# Holo-ACP synthase minibinder: side chains at the interface, mutant by mutant

The target is holo-ACP synthase from Cellulomonadaceae, and the binder is an 80-residue minibinder. Nothing here was measured: every structure and every binding effect is a computational prediction.

Target sequence: MLVRPDTERSGAPAAPIRSGTGFGSLAVGVDVVAITRFEHLCALRGADLVARVFTPHEVATCRGDTARLAARFAAKEAVAKALGSGIGQVSWREIEVRTGVAGGPGLLLTGAARDRARAAGLEDWAVSLSHDADRAVAVVIARTSASHLGGREETP

Starting binder, the first parent sequence: MKKLDPLDEKEKEELIKKFLKVRSKLFDEYVEEDNGSIEANKSVFKRVKKKFINVLDQFGMDDDAFESAVAELKRRLRRR

This is the structural model for those sequences.
Amino acid sequence: MLVRPDTERSGAPAAPIRSGTGFGSLAVGVDVVAITRFEHLCALRGADLVARVFTPHEVATCRGDTARLAARFAAKEAVAKALGSGIGQVSWREIEVRTGVAGGPGLLLTGAARDRARAAGLEDWAVSLSHDADRAVAVVIARTSASHLGGREETP
Amino acid sequence: MKKLDPLDEKEKEELIKKFLKVRSKLFDEYVEEDNGSIEANKSVFKRVKKKFINVLDQFGMDDDAFESAVAELKRRLRRR
């Protein structure tokens, strides 16, 4: 899963995430990116790759640090996994890592990415990411809206 | 703004189950691919867990609550 080629446009082999069931649910996405492999890809494909994957704000925030870019790449992959599909029908730039209100990372979904999240009933998104010398990691959790959670699963 | 509505008990249980499943898949893939660095793999898994806990904090679930929920779920999943 985490080291799969990024050639698939649909059917990413992520952990199954239930969507559209009408019950309260959570979606979880996790991705790990080998930084040296990411750096090699950037060297081969140059600025065109970076511009296709990252928003100008993400590029400016990372200031050319490929490990920080790799972490944001991991976050985008984690969102795709949480949505139950690969990036396929959405642009990488439509999943943007931004600085949140408390100063930590947050997610801004736009365009087709937002439409897919809405279709899945996933409204509240949270992200955390980091890296060391070797690996970048990202975890995302998405939760159905309060209207979908108002009837929460009953156990009686 | 990062403070979201707290998770209820069913949401907590579902989340822990999903995390454990994802962690198991991640462990299997890393053991198979990275033949030279058991310590690096352990570091990745510690980091993934820490990031998961950091995200949970945005839903009002701190480290102690997370660890308690994991222990409770593991106990309930064992045979009676």
């Amino acid at each position: 899963m985490l080291v799969r080629p990024d050639t698939e446009r649909s059917g990413a082999p992520a952990a199954p995430i239930r969507s559209g069931t009408g019950f309260g649910s959570l979606a979880v996405g996790v991705d790990v990116v080998a930084i040296t492999r990411f750096e090699h890809l950037c060297a081969l494909r140059g600025a065109d790759l970076v511009a296709r994957v990252f928003t100008p704000h993400e590029v400016a925030t990372c200031r050319g640090d490929t490990a920080r870019l790799a972490a944001r790449f991991a976050a985008k992959e984690a969102v795709a996994k949480a949505l139950g599909s690969g990036i396929g029908q959405v642009s990488w730039r439509e999943i943007e890592v931004r600085t949140g209100v408390a100063g930590g990372p947050g997610l801004l979904l736009t365009g087709a990415a937002r439409d897919r999240a809405r279709a899945a009933g996933l409204e509240d998104w949270a992200v955390s990411l980091s890296h060391d010398a070797d690996r970048a990691v990202a975890v995302v959790i998405a939760r159905t809206s309060a209207s979908h959670l108002g009837g929460r699963e009953e156990t009686p | 703004m990062k403070k979201l509505d707290p998770l209820d008990e069913k949401e907590k249980e579902e989340l822990i189950k999903k995390f454990l499943k994802v962690r198991s898949k991640l462990f299997d893939e890393y053991v198979e691919e990275d033949n030279g660095s058991i310590e690096a793999n352990k570091s990745v898994f510690k980091r993934v867990k820490k990031k998961f806990i950091n995200v949970l904090d945005q839903f009002g679930m701190d480290d102690d609550a997370f660890e308690s929920a994991v222990a409770e779920l593991k106990r309930r999943l064992r045979r009676r």

## The N-terminal loop

Applied to the parent sequence, L4A/P6I/E29H is predicted to disfavor binding. The parent stays as it was, since only a mutant predicted to bind better replaces it. In the parent, the binder's loop residue Leu4 packs against the target's Asp124, and Ala4 loses that contact. Ile6 keeps the backbone hydrogen bond that Pro6 makes to the target's Arg143 and adds packing there. Residue 29, on helix 1, has no steady target contact as either Glu or His. The pose also shifts, costing Asp5 its backbone hydrogen bond to Arg143. The smaller Ala4 side chain may be part of the problem, but the three substitutions aren't separated.

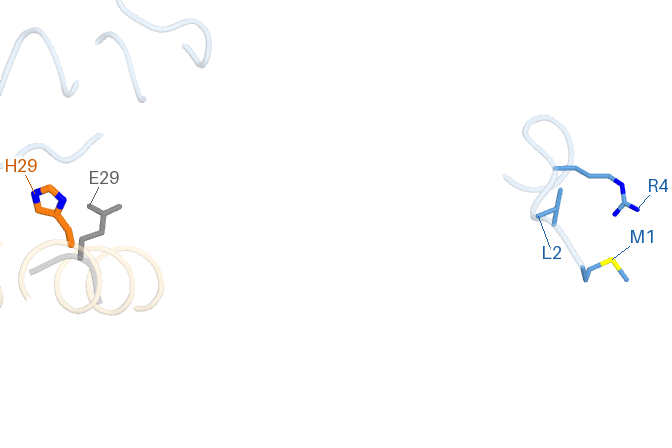
E29H in close-up, old side chain gray and new one orange, with the target's Met1, Leu2 and Arg4 in blue. Only one of the repeated predictions is pictured each time, with dashes for its possible hydrogen bonds; the description keeps to bonds found in a majority of the models.

## Helix 2 across the target's strands

The D34Q/R47Y/V55F mutant's predicted affinity for the target decreases, so the parent stays. Asp34, on helix 1, forms a salt bridge with the target's Arg135; neutral Gln34 can't, and only grazes Arg37. On helix 2, Arg47 has a salt bridge with the target's Asp132. Tyr47 gives that up for a hydrogen bond to Ser130, while still packing on Val137. Phe55 keeps all of Val55's contacts, from Ala126 to Ile141, and adds Val140. The likeliest cost is the loss of two charge pairs, though the pose shifts too and no single substitution can be blamed.

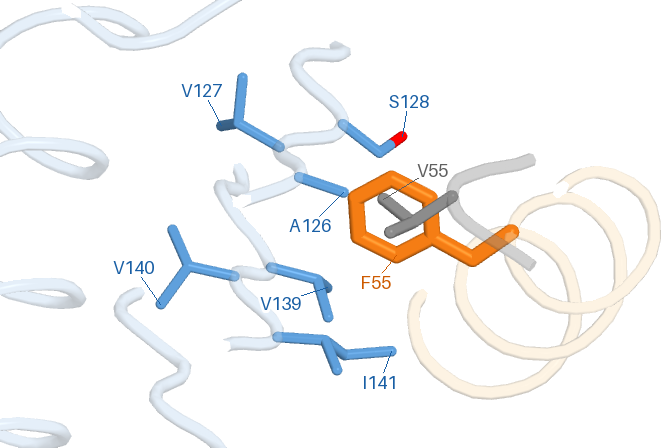
V55F in close-up, with the target's Ala126, Val127, Ser128, Val139, Val140 and Ile141.

The K51H mutant is built from the parent sequence. Toward the target, it is predicted to be neither stronger nor weaker, and it isn't carried forward. Lys51 lies along helix 2 over the target's Ser128, Leu129, Ser130, Val137 and Val139. His51 packs on the same five residues and adds hydrogen bonds to Ser128 and Ser130. Meanwhile, the binder's Val48 loses its packing on Val137, which may offset the gain.

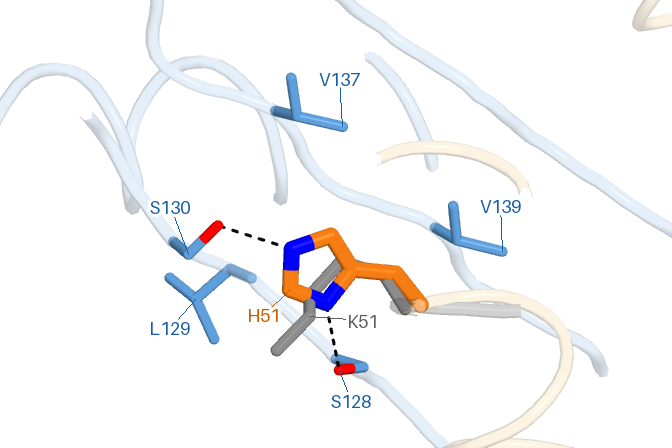
K51H in close-up, with the target's Ser128, Leu129, Ser130, Val137 and Val139.

Here is the call for P6E/R47K/N54T: predicted binding is down, and the parent is unchanged. Glu6 loses the loop's backbone hydrogen bond to the target's Arg143 and hardly meets that residue. Lys47 does everything listed for Arg47, including the salt bridge with Asp132. Thr54 packs on Ser128, which Asn54 only grazed. The lost loop contact is the plainest suspect, but that is an inference from a three-way change.

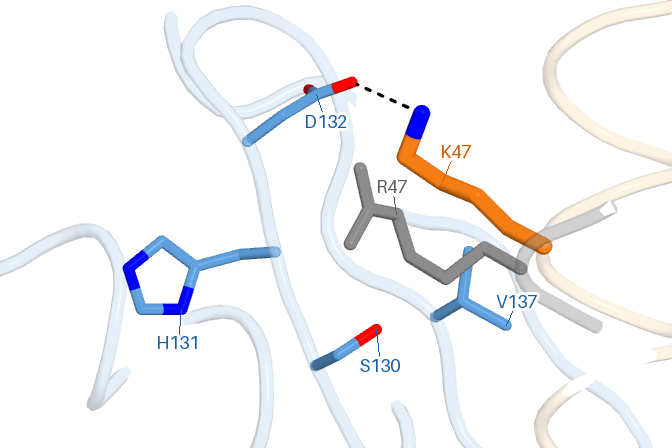
R47K in close-up, with the target's Ser130, His131, Asp132 and Val137.

Against the parent sequence, V22I/K25F/R47Q likely ties on predicted binding; the parent stays. On helix 1, Ile22 keeps Val22's packing on the target's Val30 and reaches Ser19, while Phe25 packs on Arg18 where Lys25 had no steady contact. Gln47 still packs on Asp132 and Val137 but, being uncharged, has no salt bridge. The pose moves, Lys51 gains a hydrogen bond to Ser130, and the binder's Leu26 loses its packing on Val32. New contacts may be paying for the lost charge pair.

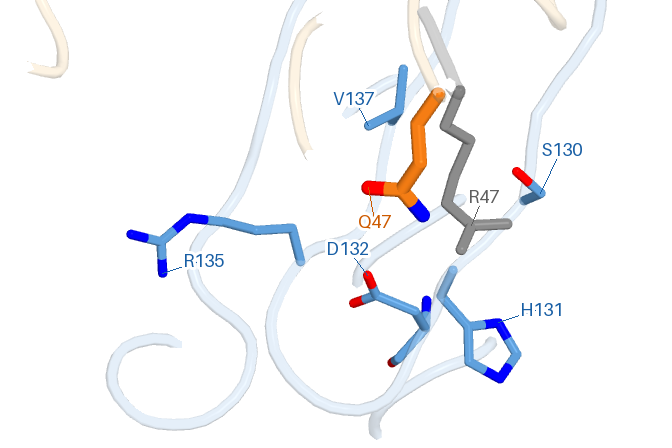
R47Q in close-up, with the target's Ser130, His131, Asp132, Arg135 and Val137.

## Helix 1, residues 21 to 29

It would seem that K21W/K25Y/E29Q leaves predicted affinity for the target where it was, and none of it is carried forward. All three parent residues lack steady target contacts. Trp21 finds the target's Pro13 and Ala15, and Tyr25 also packs on Pro13; Gln29 finds nothing. As the pose shifts, the binder's Leu26 loses Val32 and Tyr30 loses its packing on Arg135. The added aromatic surface may simply be offset by those losses.

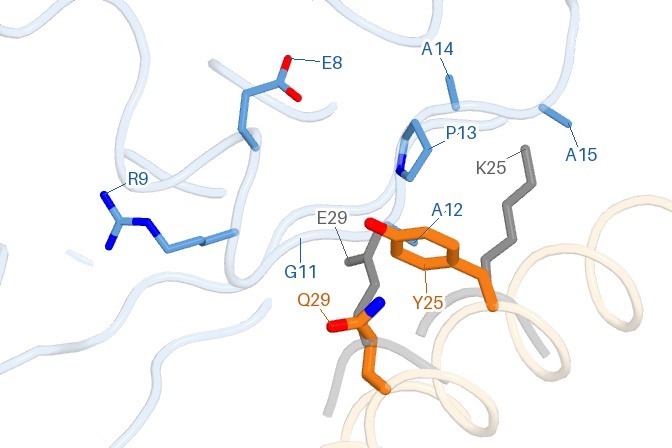
K25Y and E29Q in close-up, with the target's Glu8, Arg9, Gly11, Ala12, Pro13, Ala14 and Ala15.

## Around the target's Leu26, Ile141 and Arg143

Applied to the parent sequence, E11F/E33D/L56F is predicted to disfavor binding strongly, and the parent stays. Glu11, on helix 1, forms a salt bridge with the target's Arg143, and helix 2's Leu56 packs on Ile141. Glu33 has no steady contact. The mutant's placement can't be trusted, so its new contacts can't be read. Phe11 can't replace the lost negative charge, a reasonable suspect, but Phe56 came along with it.

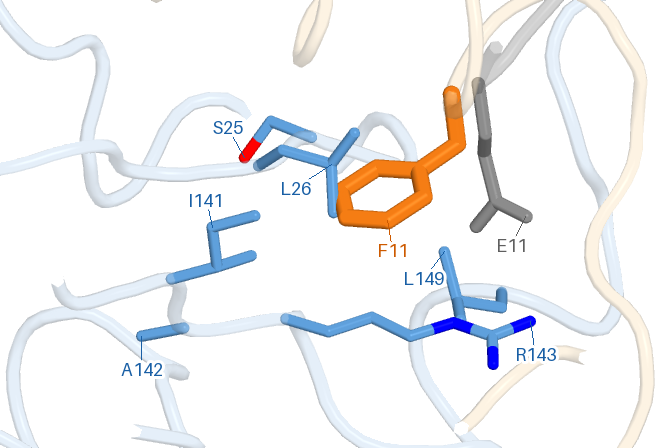
E11F laid onto the earlier design's pose, with the target's Ser25, Leu26, Ile141, Ala142, Arg143 and Leu149.

The L15R/K21Q/Q58T mutant's predicted affinity for the target decreases sharply, leaving the parent in place. Leu15 sits on helix 1 against the target's Leu26 and Ile141. On helix 2, Gln58 packs on Ala126 and its side chain hydrogen-bonds to the backbone of Val127. Lys21 has no steady contact. Again there is no reliable pose. A charged Arg15 suits that greasy pair poorly, though the loss of Gln58 may matter as well.

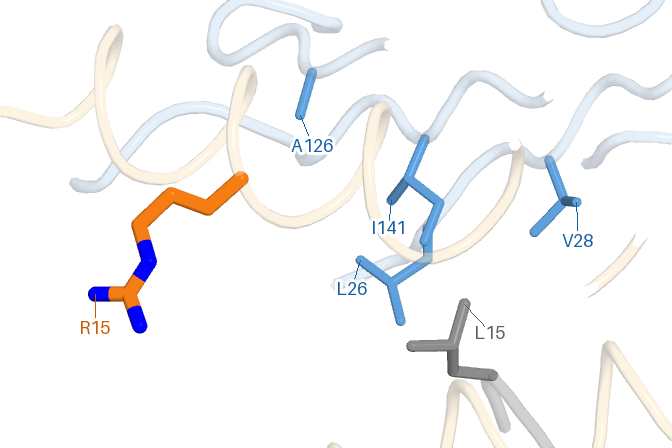
L15R laid onto the earlier design's pose, with the target's Leu26, Val28, Ala126 and Ile141.

## Loop residue 4 and its neighbors

The L4F mutant is built from the parent sequence. Toward the target, it is predicted to be the stronger binder, so Phe4 is carried forward into a new parent. Leu4 packs on the target's Asp124 alone; Phe4 covers both Asp124 and Trp125. The pose shifts, with Glu11 now packing on the target's Leu26 while Leu15 lets go of it. The larger aromatic side chain probably helps by covering more of the target, Trp125 included.

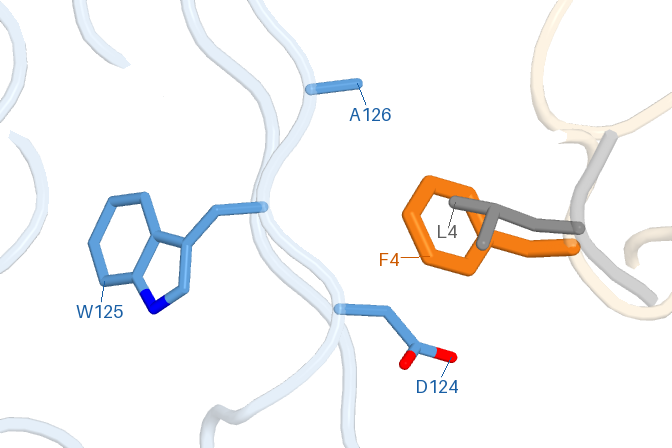
L4F in close-up, with the target's Asp124, Trp125 and Ala126.

Here is the call for F4D/L15V/F59G: predicted binding is far down, and the Phe4 parent stays. Phe4 packs on the target's Asp124 and Trp125, Leu15 on Ile141, and Phe59, near the end of helix 2's contacts, on Asp124, Ala126, Ile141 and Arg143. The mutant has no dependable pose. Every substitution shrinks a hydrophobic side chain, and Asp4 also puts a negative charge near Asp124; the shares can't be divided.

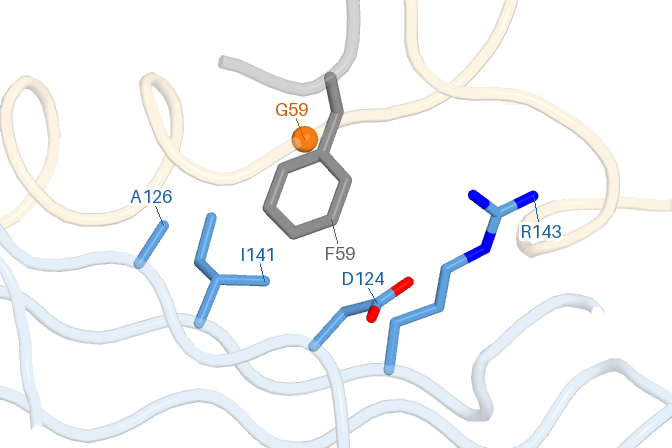
F59G laid onto the earlier design's pose, with the target's Asp124, Ala126, Ile141 and Arg143.

Against the parent sequence, E11K likely loses heavily on predicted binding, and the parent stays. This one stands alone. Glu11 pairs with the target's Arg143 and packs on Leu26. Lys11 reverses the charge, so attraction to Arg143 probably becomes repulsion. No confident placement is available to show more.

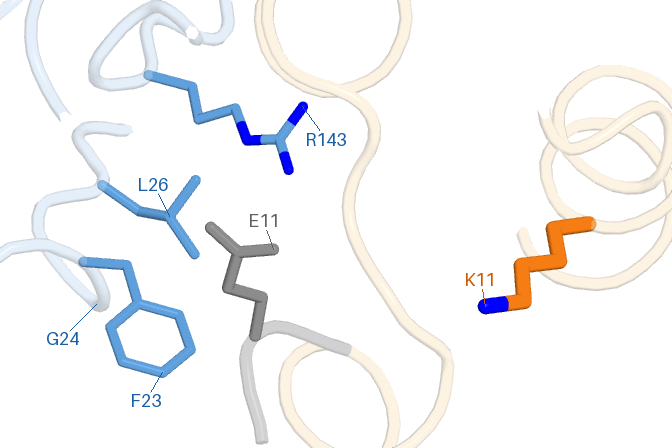
E11K laid onto the earlier design's pose, with the target's Phe23, Gly24, Leu26 and Arg143.

It would seem that M1F/L7K/F59M leaves predicted affinity for the target much lower; the parent is kept. Residue 1 has no real hold on the target either way. Leu7 packs on the target's Arg143, whereas Lys7 has no steady contact. Met59 keeps Ala126, Ile141 and Arg143 but loses Asp124. The loop suffers most: Phe4 loses Asp124, and Asp5 and Pro6 lose their backbone hydrogen bonds to Arg143. Placing positive Lys7 near Arg143 may contribute, but the substitutions aren't separated.

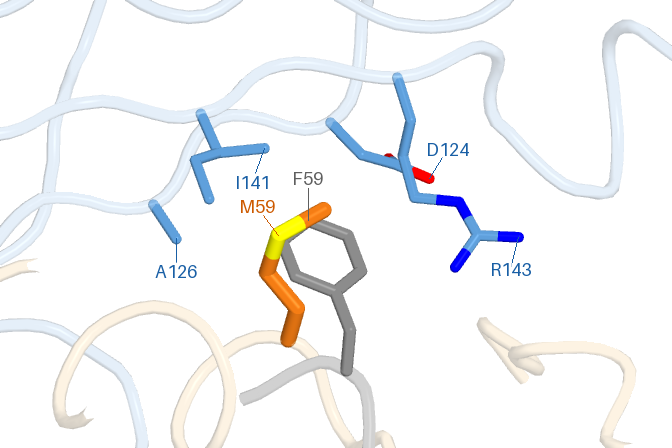
F59M in close-up, with the target's Asp124, Ala126, Ile141 and Arg143.

Applied to the parent sequence, D5Q/E29W/F59D is predicted to disfavor binding strongly, so nothing changes in the parent. Asp5 holds the target's Arg143 through its backbone, Glu29 only brushes Lys81, and Phe59 packs on Asp124, Ala126, Ile141 and Arg143. The new pose is unreliable. Swapping an aromatic ring for a small charged group at 59 is a likely contributor, not a proven one.

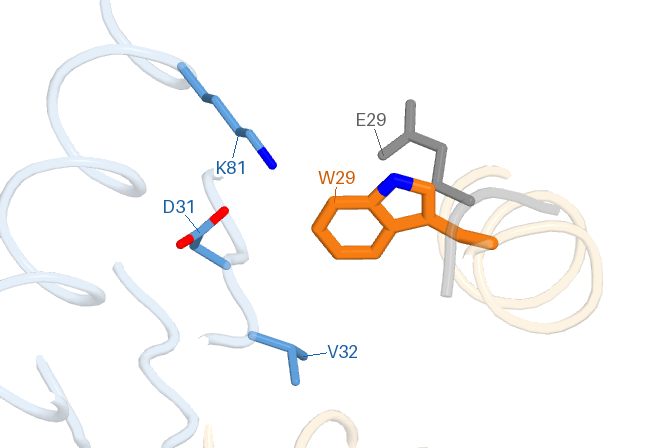
E29W laid onto the earlier design's pose, with the target's Asp31, Val32 and Lys81.

The F4Q mutant's predicted affinity for the target decreases, and Phe4 stays in the parent. Here the substitution is alone: Phe4's packing on the target's Asp124 and Trp125 disappears, and Gln4 finds no steady contact. Leu15 regains the target's Leu26, but Gln58 loses Ala126. Polar Gln probably can't replace the aromatic surface.

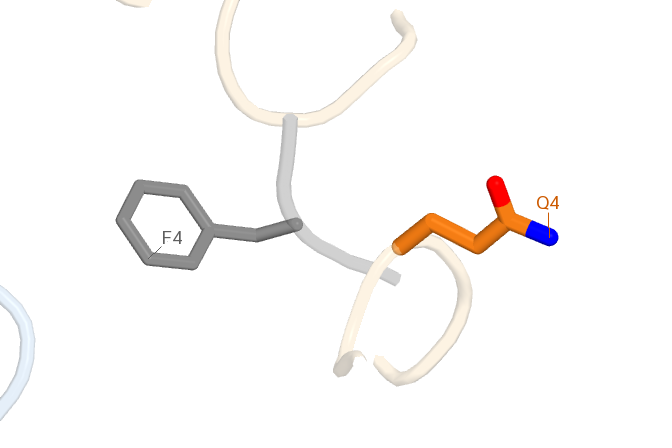
F4Q, with the old binder laid onto the new pose; no target residue is close enough to be drawn.

## Tyr30 and the central strands

The Y30F mutant is built from the parent sequence. Toward the target, it is predicted to be by far the weaker binder, so Tyr30 stays. Tyr30, on helix 1, packs on the target's Val32. Phe30 differs only by a missing hydroxyl, yet no confident pose remains. The parent's listed contacts, packing alone, don't explain so large a drop.

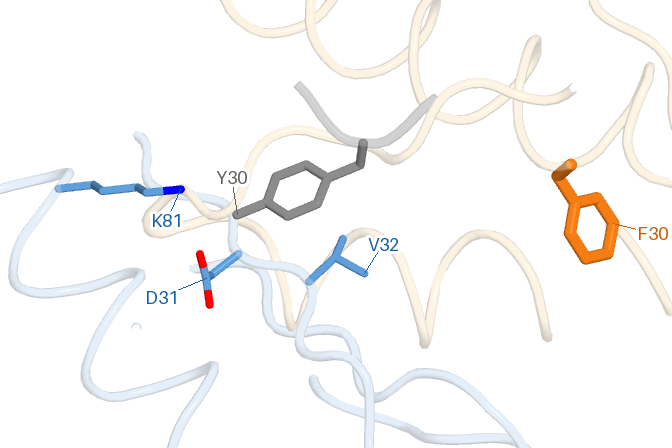
Y30F laid onto the earlier design's pose, with the target's Asp31, Val32 and Lys81.

Here is the call for M1S/K51H/F52Y: predicted binding is up, and all three join Phe4 in the new parent. Met1 only brushed the target's Val101 and Ala102; Ser1 has no steady contact. His51 keeps Lys51's packing and adds hydrogen bonds to Ser128 and Ser130. Tyr52 packs on Val28, Val139 and Ile141, just as Phe52 did. Elsewhere, Phe4 gains Ala126, Asp5 gains Ala146 and Leu15 gains Leu26, while Lys18 loses Leu26. The polar contacts of His51 may help, but K51H alone was flat in the earlier parent, so the credit stays shared.

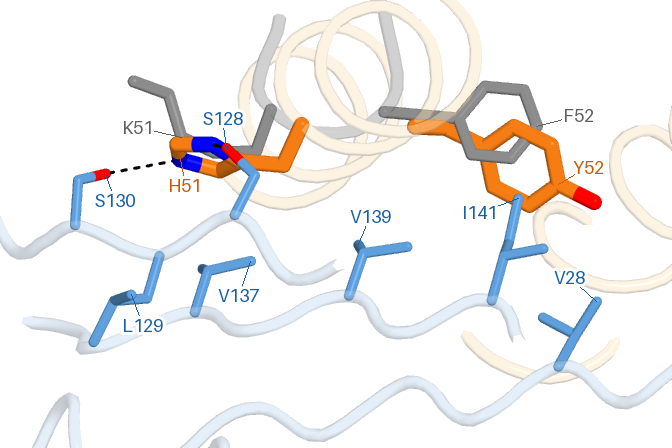
K51H and F52Y in close-up, with the target's Val28, Ser128, Leu129, Ser130, Val137, Val139 and Ile141.

## Leu7, Glu11 and the middle of the helices

Against the parent sequence, L7F likely loses heavily on predicted binding, and Leu7 stays. Leu7 now just brushes the target's Arg143; Phe7 packs on it. However, the pose shifts and Phe4 loses Asp124, Trp125 and Ala126 together. Lys25 also ends up near the target's Lys81, a like-charge pairing. The bulkier ring may be displacing the loop.

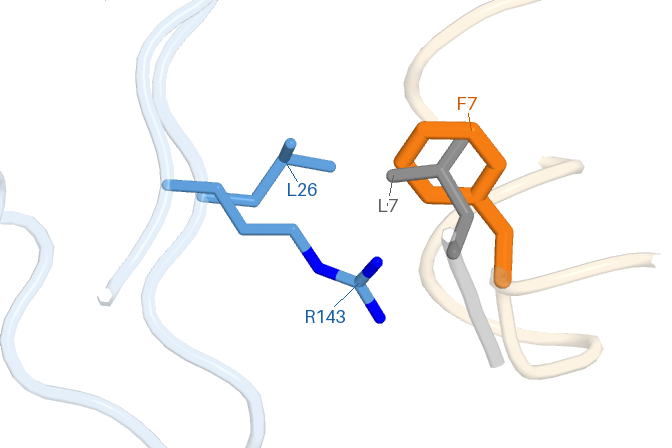
L7F in close-up, with the target's Leu26 and Arg143.

It would seem that E11D/L26M/Y52F leaves predicted affinity for the target lower, so the parent stands. Asp11 still packs on the target's Leu26 and gains a hydrogen bond to Ser25, but loses the salt bridge with Arg143, perhaps because its side chain is shorter. The binder's Met26, like its Leu26, makes only marginal contact. Phe52 keeps Tyr52's packing and adds Val30. No single substitution can be held responsible.

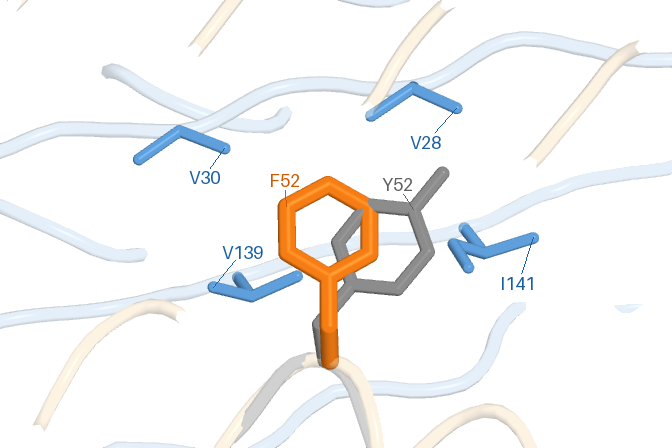
Y52F in close-up, with the target's Val28, Val30, Val139 and Ile141.

## The final design

The best design carries M1S, L4F, K51H and F52Y, and is predicted to bind far better than the starting binder.

Final binder: SKKFDPLDEKEKEELIKKFLKVRSKLFDEYVEEDNGSIEANKSVFKRVKKHYINVLDQFGMDDDAFESAVAELKRRLRRR

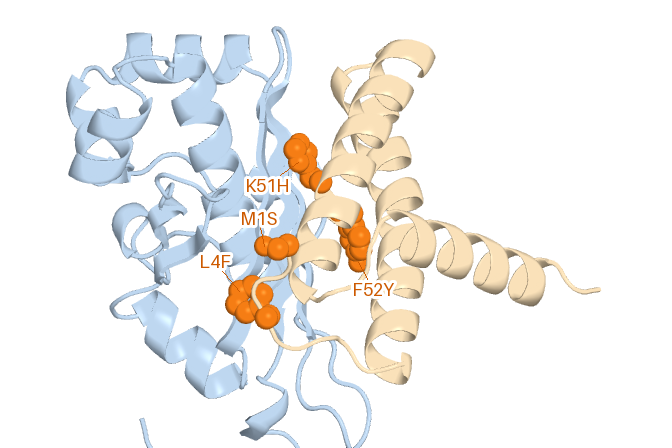
The whole final complex, target pale blue and binder pale orange, with side chains that differ from the start as orange spheres.

## What this target wants from a binder

At position 4, the predictions favor a large aromatic side chain over the target's Asp124 and Trp125: Phe beats Leu and Gln in single substitutions. At 11 they favor Glu, facing Arg143; reversing the charge alone is severely damaging. Tyr30 and Leu7 should stay, since even conservative single changes to Phe cost a great deal.

Leu15 and Phe59 appear to want to remain large and hydrophobic beside Ile141, though every test there came with other substitutions. Position 51 accepts Lys or His, and His adds hydrogen bonds to the serines. Position 52 suits an aromatic, with Tyr against Phe unresolved. Position 47 is unsettled: Gln lost the salt bridge in a mutant that tied, while Lys kept it in one that fell.

Avoid positive charge near Arg143, and bulk that pushes the loop off Asp124 and Trp125. New aromatics at 21 and 25 gained contacts without any predicted benefit.